Mutating a nanobody against a putative pre-16S rRNA nuclease

The target is a putative pre-16S rRNA nuclease from an Actinomycetota bacterium, possibly one domain of it: MTTGLALVRKIALDIGSKRIGIAITDETNTLARPLTTIERSNVKTEAKMLTRIIKENEVDIIVAGMPVDLKGAKGVAAQNIEEYLEKLDKLTDTPIIRYDERFTTKIAEDFLRASGLKKGKRKKIIDEAAATIILQNYLEHAKKNQA

The starting nanobody, numbered sequentially along its chain: QVQLVESGGGPVEAGGSLRLSCAASGRTSSTYNMAWFRQAPGKEREFLSVLGKNGNIISIADSVKGRFTMSRDPAKITVYLQMNGLKPEDTAVYYCAALSSHTFWFYPPASEYSDWGQGTQVTVSS

Co-folded model of the target and the binder:
């Protein structure tokens, strides 16, 4: 009987210009759910808030959504997120995986329909929903990579 | 700086198996992830697999999923690539790479890695 293995969770970030939506996995790392939204101010303050979330939830991986275009090129939004992640990398020891949001297009549409969320109605909920979609796709993608 | 040495390559018949090793030495305390790449003749280096610092597989390329497995010796800074069901199109030089940053793409491009081994040749005959 194998005992004593810590259950570790994963979080995802939907990094916008004003807010960061955060989602977290359940105890089994099978389902993502919304967690909270951080109002952006400066990267050091945000890293402290993330560090608290990481410690309190025993998080081992941060997944950051990257909005690349259909050809894989990084537009202004993706470049801004890249610069943010480079700064965040210096402020946390938790691995940050950049995840291509092109993998999420169909699943995002299905999730929004199933959840009842409507574009533009509640921005905190929408940001957390986007992070949840990113994390759910990552979990399914990573599960398929592990034999 | 970290120094990487691959071993375990060689000739193998189609359908066969090989286990590649990558031994790391030098300043290994800052190495966060180790990855395998390969380069077939006339092609760019192709990502295969990456382990996080805890020894968990972060991702593996679709082209080798189900056939290749990456692992780490928990007592050493050595990583392995177990290759099963080898095909002639797996013929390539296989490279180990290391990165000290803990921020990387789910499928990391070769350009993200700063430390590379010299490679080990795998040749799969039909």
């Amino acid at each position: 009987m194998t005992t004593g293995l810590a259950l570790v969770r994963k979080i995802a970030l939907d990094i916008g210009s004003k807010r960061i939506g955060i989602a977290i996995t359940d105890e089994t790392n099978t389902l993502a759910r919304p967690l909270t939204t951080i109002e952006r101010s400066n990267v050091k303050t945000e890293a402290k808030m993330l560090t608290r979330i990481i410690k309190e939830n025993e998080v081992d991986i941060i997944v950051a959504g990257m909005p690349v275009d259909l050809k894989g090129a990084k537009g202004v939004a993706a470049q801004n997120i890249e610069e943010y992640l480079e700064k965040l990398d210096k402020l946390t020891d938790t691995p940050i995986i950049r995840y291509d949001e092109r993998f999420t297009t169909k699943i995002a549409e299905d999730f929004l329909r199933a959840s009842g969320l409507k574009k533009g109605k509640r921005k905190k909920i929408i940001d957390e929903a986007a992070a949840t979609i990113i994390l759910q796709n990552y979990l399914e993608h990573a599960k398929k990579n592990q034999a | 700086q970290v120094q990487l040495v691959e071993s375990g390559g060689g000739p193998v018949e189609a359908g066969g198996s090989l286990r590649l090793s990558c031994a790391a030495s030098g300043r290994t305390s800052s190495t966060y992830n180790m990855a395998w790449f390969r380069q077939a003749p006339g092609k760019e280096r192709e990502f295969l697999s990456v382990l996080g610092k805890n020894g968990n597989i972060i991702s593996i390329a679709d082209s080798v999923k189900g056939r290749f497995t990456m692992s780490r010796d928990p007592a050493k800074i050595t990583v392995y690539l177990q290759m099963n069901g080898l095909k002639p199109e797996d013929t390539a030089v296989y490279y180990c790479a290391a990165l000290s940053s803990h921020t990387f793409w789910f499928y990391p491009p070769a350009s993200e890695y700063s430390d590379w081994g010299q490679g080990t040749q795998v040749t799969v005959s039909s």

All structures and binding changes here are computed predictions, and none has been checked by measurement.

What do N56E and H102N do together? The binder's Asn56, in CDR2, grazes target Ile61, while His102, in CDR3, lies against target Asp89, Thr92, Asp93 and Pro95. Prediction: the pair is expected to help and becomes the current lead. Glu56 still only grazes Ile61. Asn102 gives up the ring's packing but hydrogen-bonds with target Asp89, Asp93 and Ile96, so a smaller polar residue may be enough here.

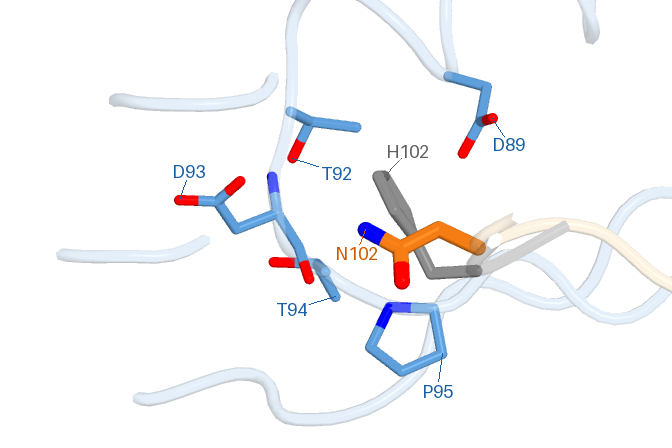
H102N beside target Asp89, Thr92, Asp93 and Pro95, with the old side chain gray, the new one orange and the target's residues blue. Here and below, any dashes link polar atoms that lie close in one sampled model; the discussion ignores those that don't recur across predictions.

How do S101N and Y107K fare? In CDR3, Ser101 brushes target Asp89 and Tyr107 brushes target His141. Prediction: they are computed to be strongly unfavorable. Both new residues keep those faint contacts, and the binder's Thr103 loses a hydrogen bond to the backbone of target Ile96. The contacts do little to explain so large a drop.

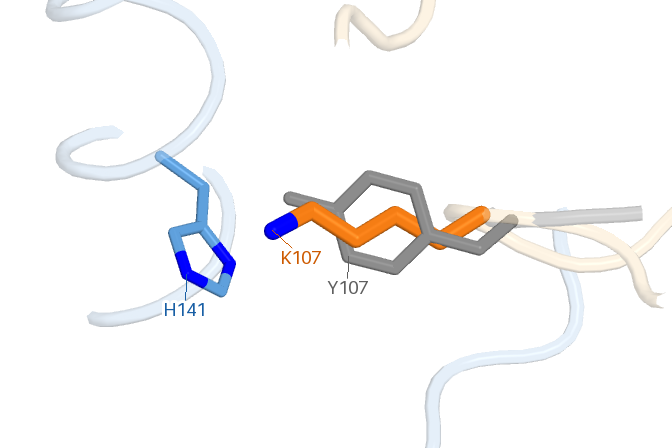
Y107K beside target His141.

What about I57V alone? Ile57, in CDR2, has no lasting contact with the target in the current lead. Prediction: this mutation is expected to help, and it is kept. Val57 lightly meets target Gln146, and hydrogen bonds appear from the binder's Ile58 backbone to Gln146 and from its Tyr107 to target Asn145. The shorter side chain may let the target's C-terminal end settle against the binder.

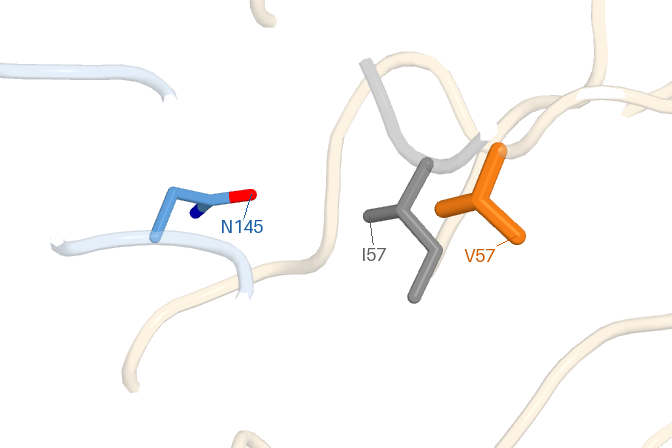
I57V near target Asn145.

What happens with S59E and W105Y? Ser59, in CDR2, skims target Asn145, and Trp105, in CDR3, rests on target Met66, Arg98 and Asp100. Prediction: the combination is expected to hurt badly. Tyr105 hydrogen-bonds to target Lys74 and Glu82 but leaves Met66 and Asp100. Glu59 makes no stable contact, and the binder loses backbone hydrogen bonds to target Asn145 and Gln146. Either disruption could be responsible.

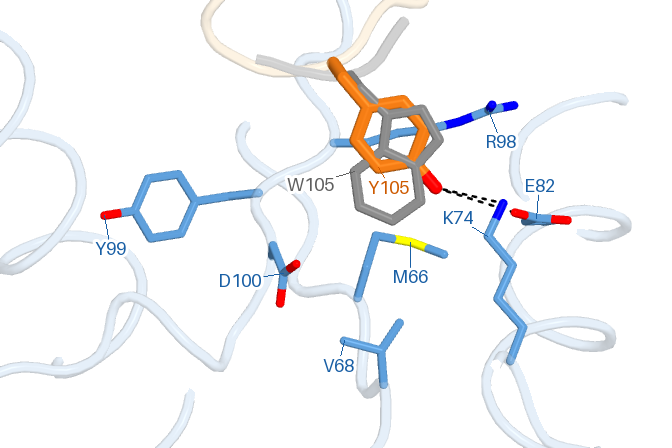
W105Y among target Met66, Lys74, Glu82, Arg98 and Asp100.

What follows from V57T and S59R? The binder's Val57 and Ser59 sit lightly against target Gln146 and Asn145, respectively. Prediction: the result is computed to be highly unfavorable. No reliable binding arrangement emerges, so there are no new contacts to interpret.

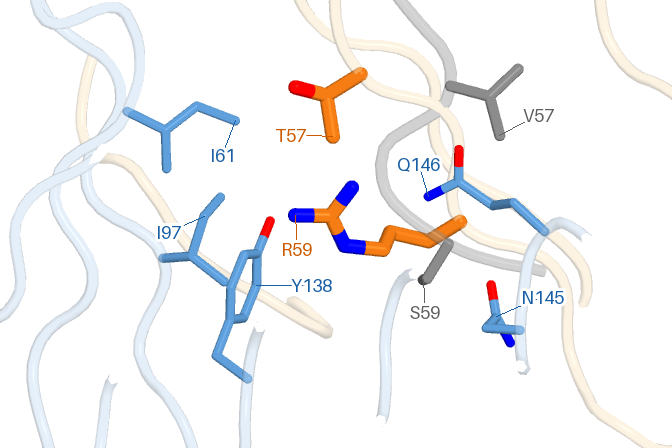
V57T and S59R laid onto the earlier design's pose, near target Ile61, Ile97, Asn145 and Gln146.

And S59R by itself? Only the binder's Ser59, at the edge of target Asn145, changes this time. Prediction: even alone, it is expected to hurt greatly. Arg59 gains nothing, and the backbone hydrogen bonds from the binder's Ile58 and Ile60 to target Gln146 and Asn145 disappear, as they did with Glu59. Since opposite charges accompany the same loss, size is the likelier problem.

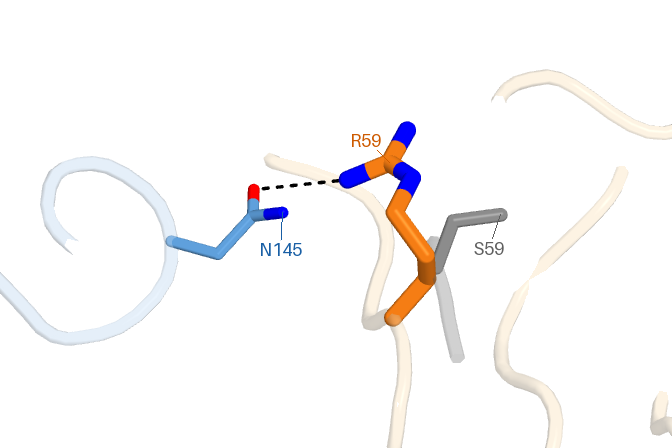
S59R beside target Asn145.

How does CDR3 respond to T103D and W105V? Thr103 contacts target Asp89 and Ile96 and hydrogen-bonds to the latter's backbone, while Trp105 covers target Met66, Arg98 and Asp100. Prediction: this pair is computed to be very unfavorable. The complex cannot be modelled with confidence. Aspartate would put a negative charge beside Asp89, and valine would cover far less surface than tryptophan.

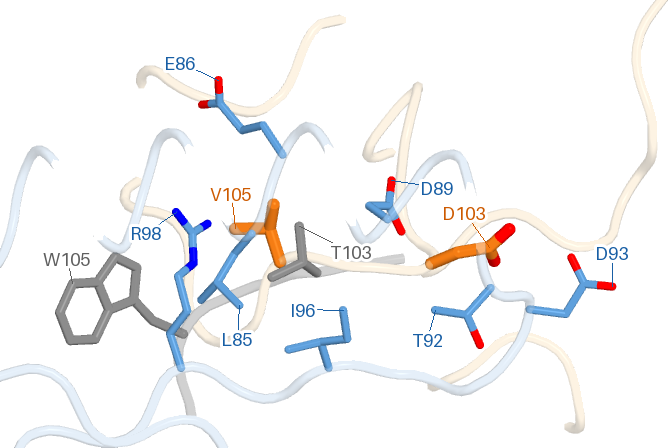
T103D and W105V laid onto the earlier design's pose, near target Leu85, Asp89, Ile96 and Arg98.

What do I58V and T103K bring? Ile58, in CDR2, leans on target Ile97 and bonds through its backbone to target Gln146. The binder's Thr103 sits against target Asp89 and Ile96. Prediction: a large unfavorable change is computed, with no dependable placement of the binder. Lysine might complement Asp89, but it also brings a positive charge near target Arg98, and valine may weaken the hydrophobic contact with Ile97.

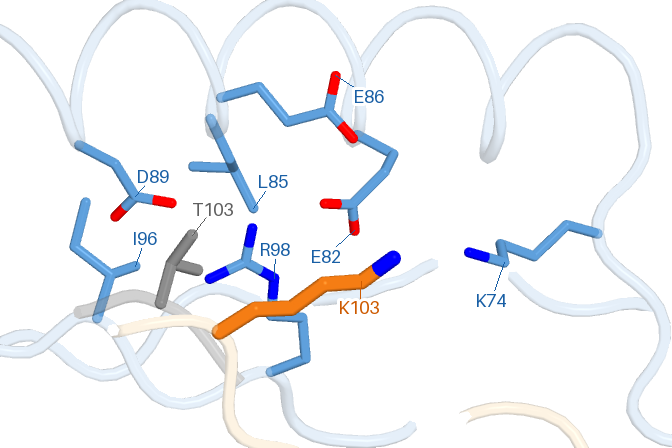
T103K near target Glu86, Asp89, Ile96 and Arg98.

What is the effect of I58G with E112Q? The binder's Ile58 contacts target Ile97, and Glu112, in CDR3, forms a salt bridge with target Arg98. Prediction: these mutations are expected to hurt severely. The binding mode becomes uncertain. Glycine removes a hydrophobic side chain and glutamine removes a charge, and either loss could matter.

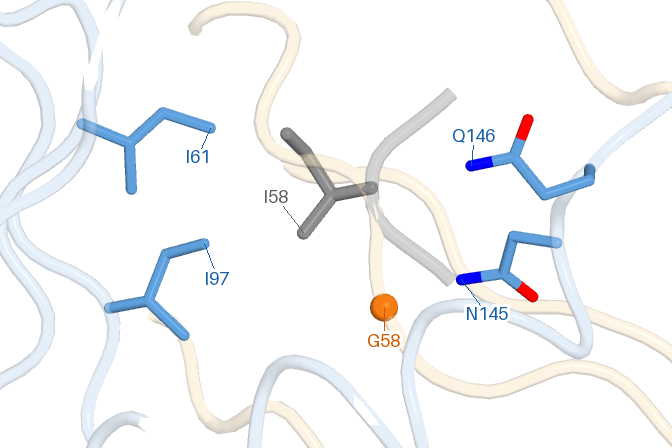
I58G near target Ile61, Ile97, Asn145 and Gln146.

What comes of T103S and E112D? Each shortens a binder side chain: Thr103 lies on target Asp89 and Ile96, and Glu112 pairs with target Arg98. Prediction: the pair is computed to be favorable and becomes the current lead. Ser103 keeps only the contact with Asp89, and Asp112 holds no steady salt bridge in this model. These contacts do not explain the gain.

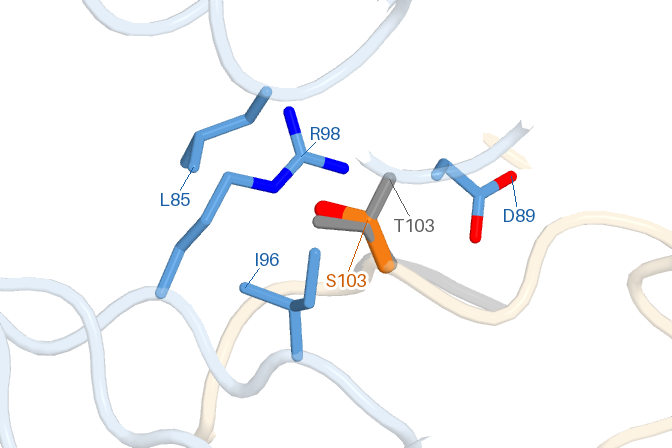
T103S among target Leu85, Asp89, Ile96 and Arg98.

Where do S59Y and W105L take the design? The binder's Ser59 just reaches target Asn145, and its Trp105 lies across target Met66 and Arg98. Prediction: they are expected to hurt substantially, and no trustworthy complex results. That fits the earlier trials with a larger residue at 59 or a smaller one at 105, though the effects cannot be separated.

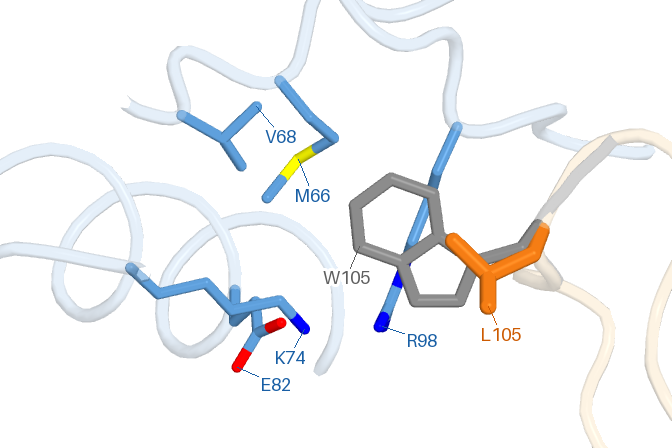
W105L near target Met66, Val68, Lys74, Glu82 and Arg98.

Does T31L matter? Thr31, in CDR1, makes no consistent contact with the target. Prediction: the mutation is computed to be roughly neutral and is not kept. Leu31 also stays clear of the target, which probably explains the result, although the binder's Lys65 gains a hydrogen bond to the backbone of target Lys144.

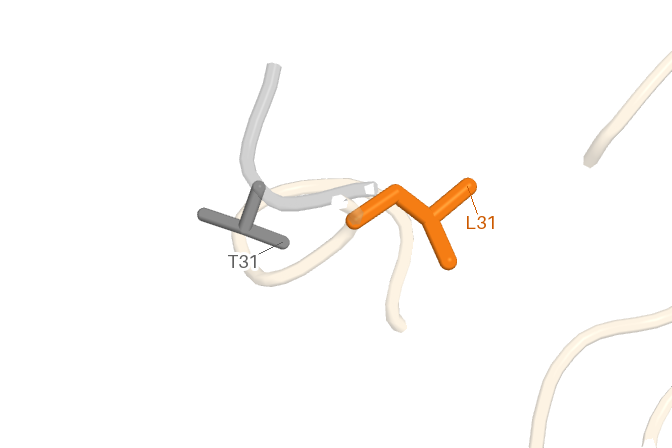
T31L, with no target residue close enough to be drawn.

How about N102D and Y107Q? The binder's Asn102 hydrogen-bonds with target Asp89, Asp93 and Ile96 and touches Pro95. Its Tyr107 now rests on target His141 and hydrogen-bonds to both His141 and Asn145. Prediction: the two are computed to be sharply unfavorable, leaving the binder's position unresolved. Asp102 would face two target aspartates, and Gln107 lacks the ring that meets His141, so both are plausible causes.

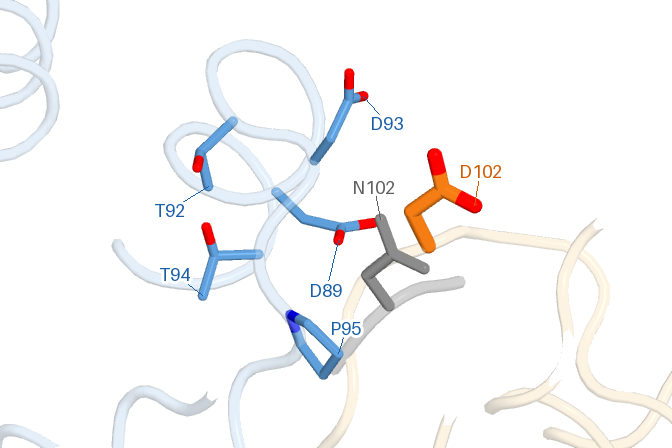
N102D laid onto the earlier design's pose, near target Asp89, Thr92, Asp93 and Pro95.

What does F104I change? Phe104, in CDR3, pairs its backbone with target Ile96 and Arg98 and sets its ring against target Ile97. Prediction: little difference is expected, so the current lead stays. Ile104 preserves all these contacts. Backbone pairing does not require a ring, and another hydrophobic side chain apparently serves Ile97 about as well.

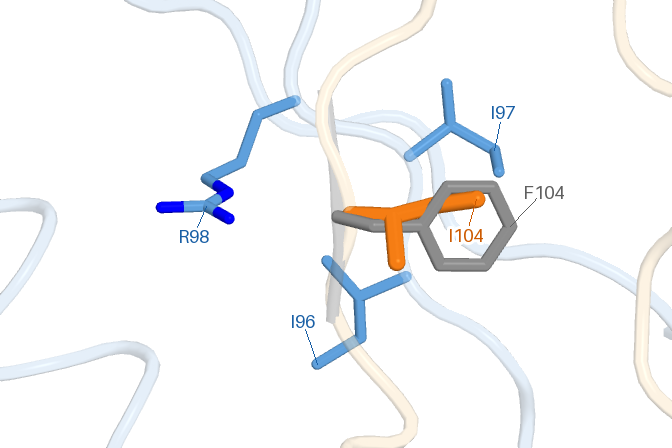
F104I against target Ile96, Ile97 and Arg98.

What happens when G52V joins S101N? Gly52, in CDR2, has no regular target contact, and the binder's Ser101 now hydrogen-bonds to target Asp89. Prediction: together they are expected to help, and both are carried forward. Val52 nestles against target Ile61 and Pro95, while Asn101 only brushes Asp89. Nearby, the binder's Asn54 gains a hydrogen bond to target Asp60, and its Glu56 a salt bridge to target Lys10. Filling a hydrophobic gap is the likely benefit, though valine is not tested alone. The result also points toward Y107K as the trouble in the earlier S101N pairing.

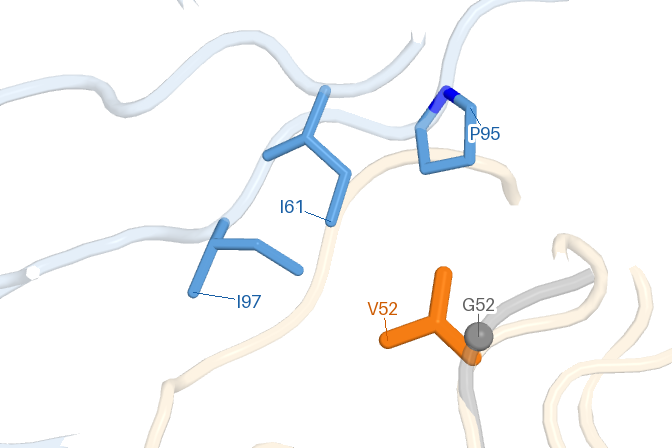
G52V beside target Ile61, Pro95 and Ile97.

What do V57Y and F104Y do? The binder's Val57 bonds through its backbone to target Gln146, and its Phe104 lies along target Ile96, Ile97 and Arg98. Prediction: the pair is expected to hurt considerably, with no credible docked structure. Tyr57 adds bulk where trimming was favorable, and Tyr104 brings a hydroxyl to a hydrophobic contact. Either may be at fault.

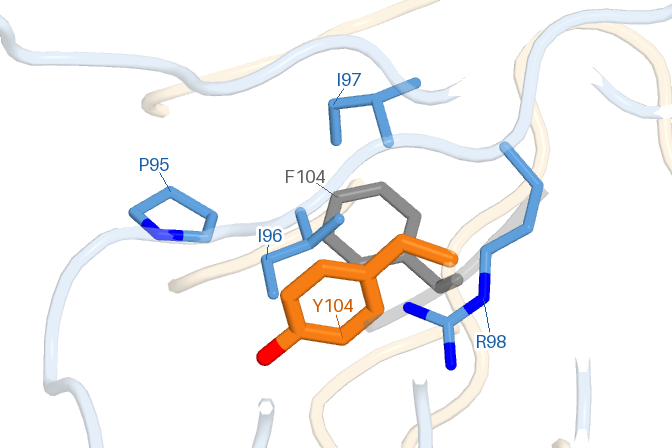
F104Y near target Pro95, Ile96, Ile97 and Arg98.

How do S103I and Y107D compare with the current lead? The binder's Ser103 touches target Ile96 and makes a backbone hydrogen bond to Asp89, while its Tyr107 rests on and hydrogen-bonds to target His141. Prediction: they are computed to be unfavorable. Ile103 spreads over target Leu85, Glu86, Asp89, Ile96 and Arg98, but Asp107 leaves His141, and the binder's Asn102 loses hydrogen bonds to target Asp89 and Thr92. The added packing apparently does not offset these losses.

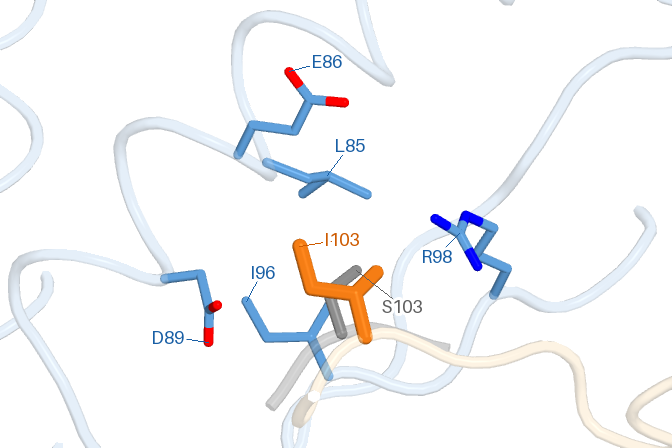
S103I among target Leu85, Glu86, Asp89, Ile96 and Arg98.

The best design carries G52V, N56E, I57V, S101N, H102N, T103S and E112D. It has a confidently modelled interface and is predicted to bind far better than the start: QVQLVESGGGPVEAGGSLRLSCAASGRTSSTYNMAWFRQAPGKEREFLSVLVKNGEVISIADSVKGRFTMSRDPAKITVYLQMNGLKPEDTAVYYCAALSNNSFWFYPPASDYSDWGQGTQVTVSS

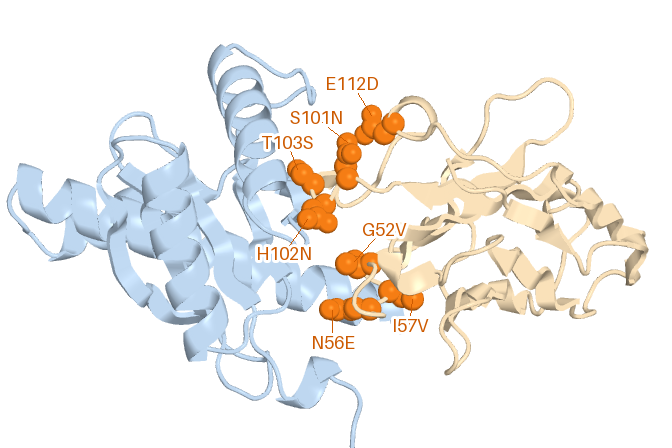
The whole final complex, with the target pale blue, the binder pale orange and the side chains that differ from the start as orange spheres.

The predictions favor a binder whose CDR3 backbone, at positions 102, 104 and 106, pairs with the target strand at Ile96 and Arg98. Around that pairing, they favor neutral Asn102 and small Ser103 beside target Asp89, and phenylalanine or isoleucine at 104 against target Ile97. The best design also keeps Trp105 on target Met66 and Arg98, Tyr107 on target His141, and the never-mutated Phe106 among target Ile97, Tyr99, Tyr138 and His141. Its acidic Asp112 forms a salt bridge with Arg98 in the final model.

In CDR2, the predictions favor compact hydrophobic residues: Val52 on target Ile61 and Pro95, Val57 near the target's C-terminus, and Ile58 on target Ile97. Glu56 pairs with target Lys10, though it also sits close to the like-charged Asp60, and position 59 does best as a small serine. The clearest thing to avoid is a large side chain at 59. Charges at 102 or 103, shrinking Ile58, and replacing Trp105 or Tyr107 also look unfavorable, with less certainty because each was tried only alongside another mutation.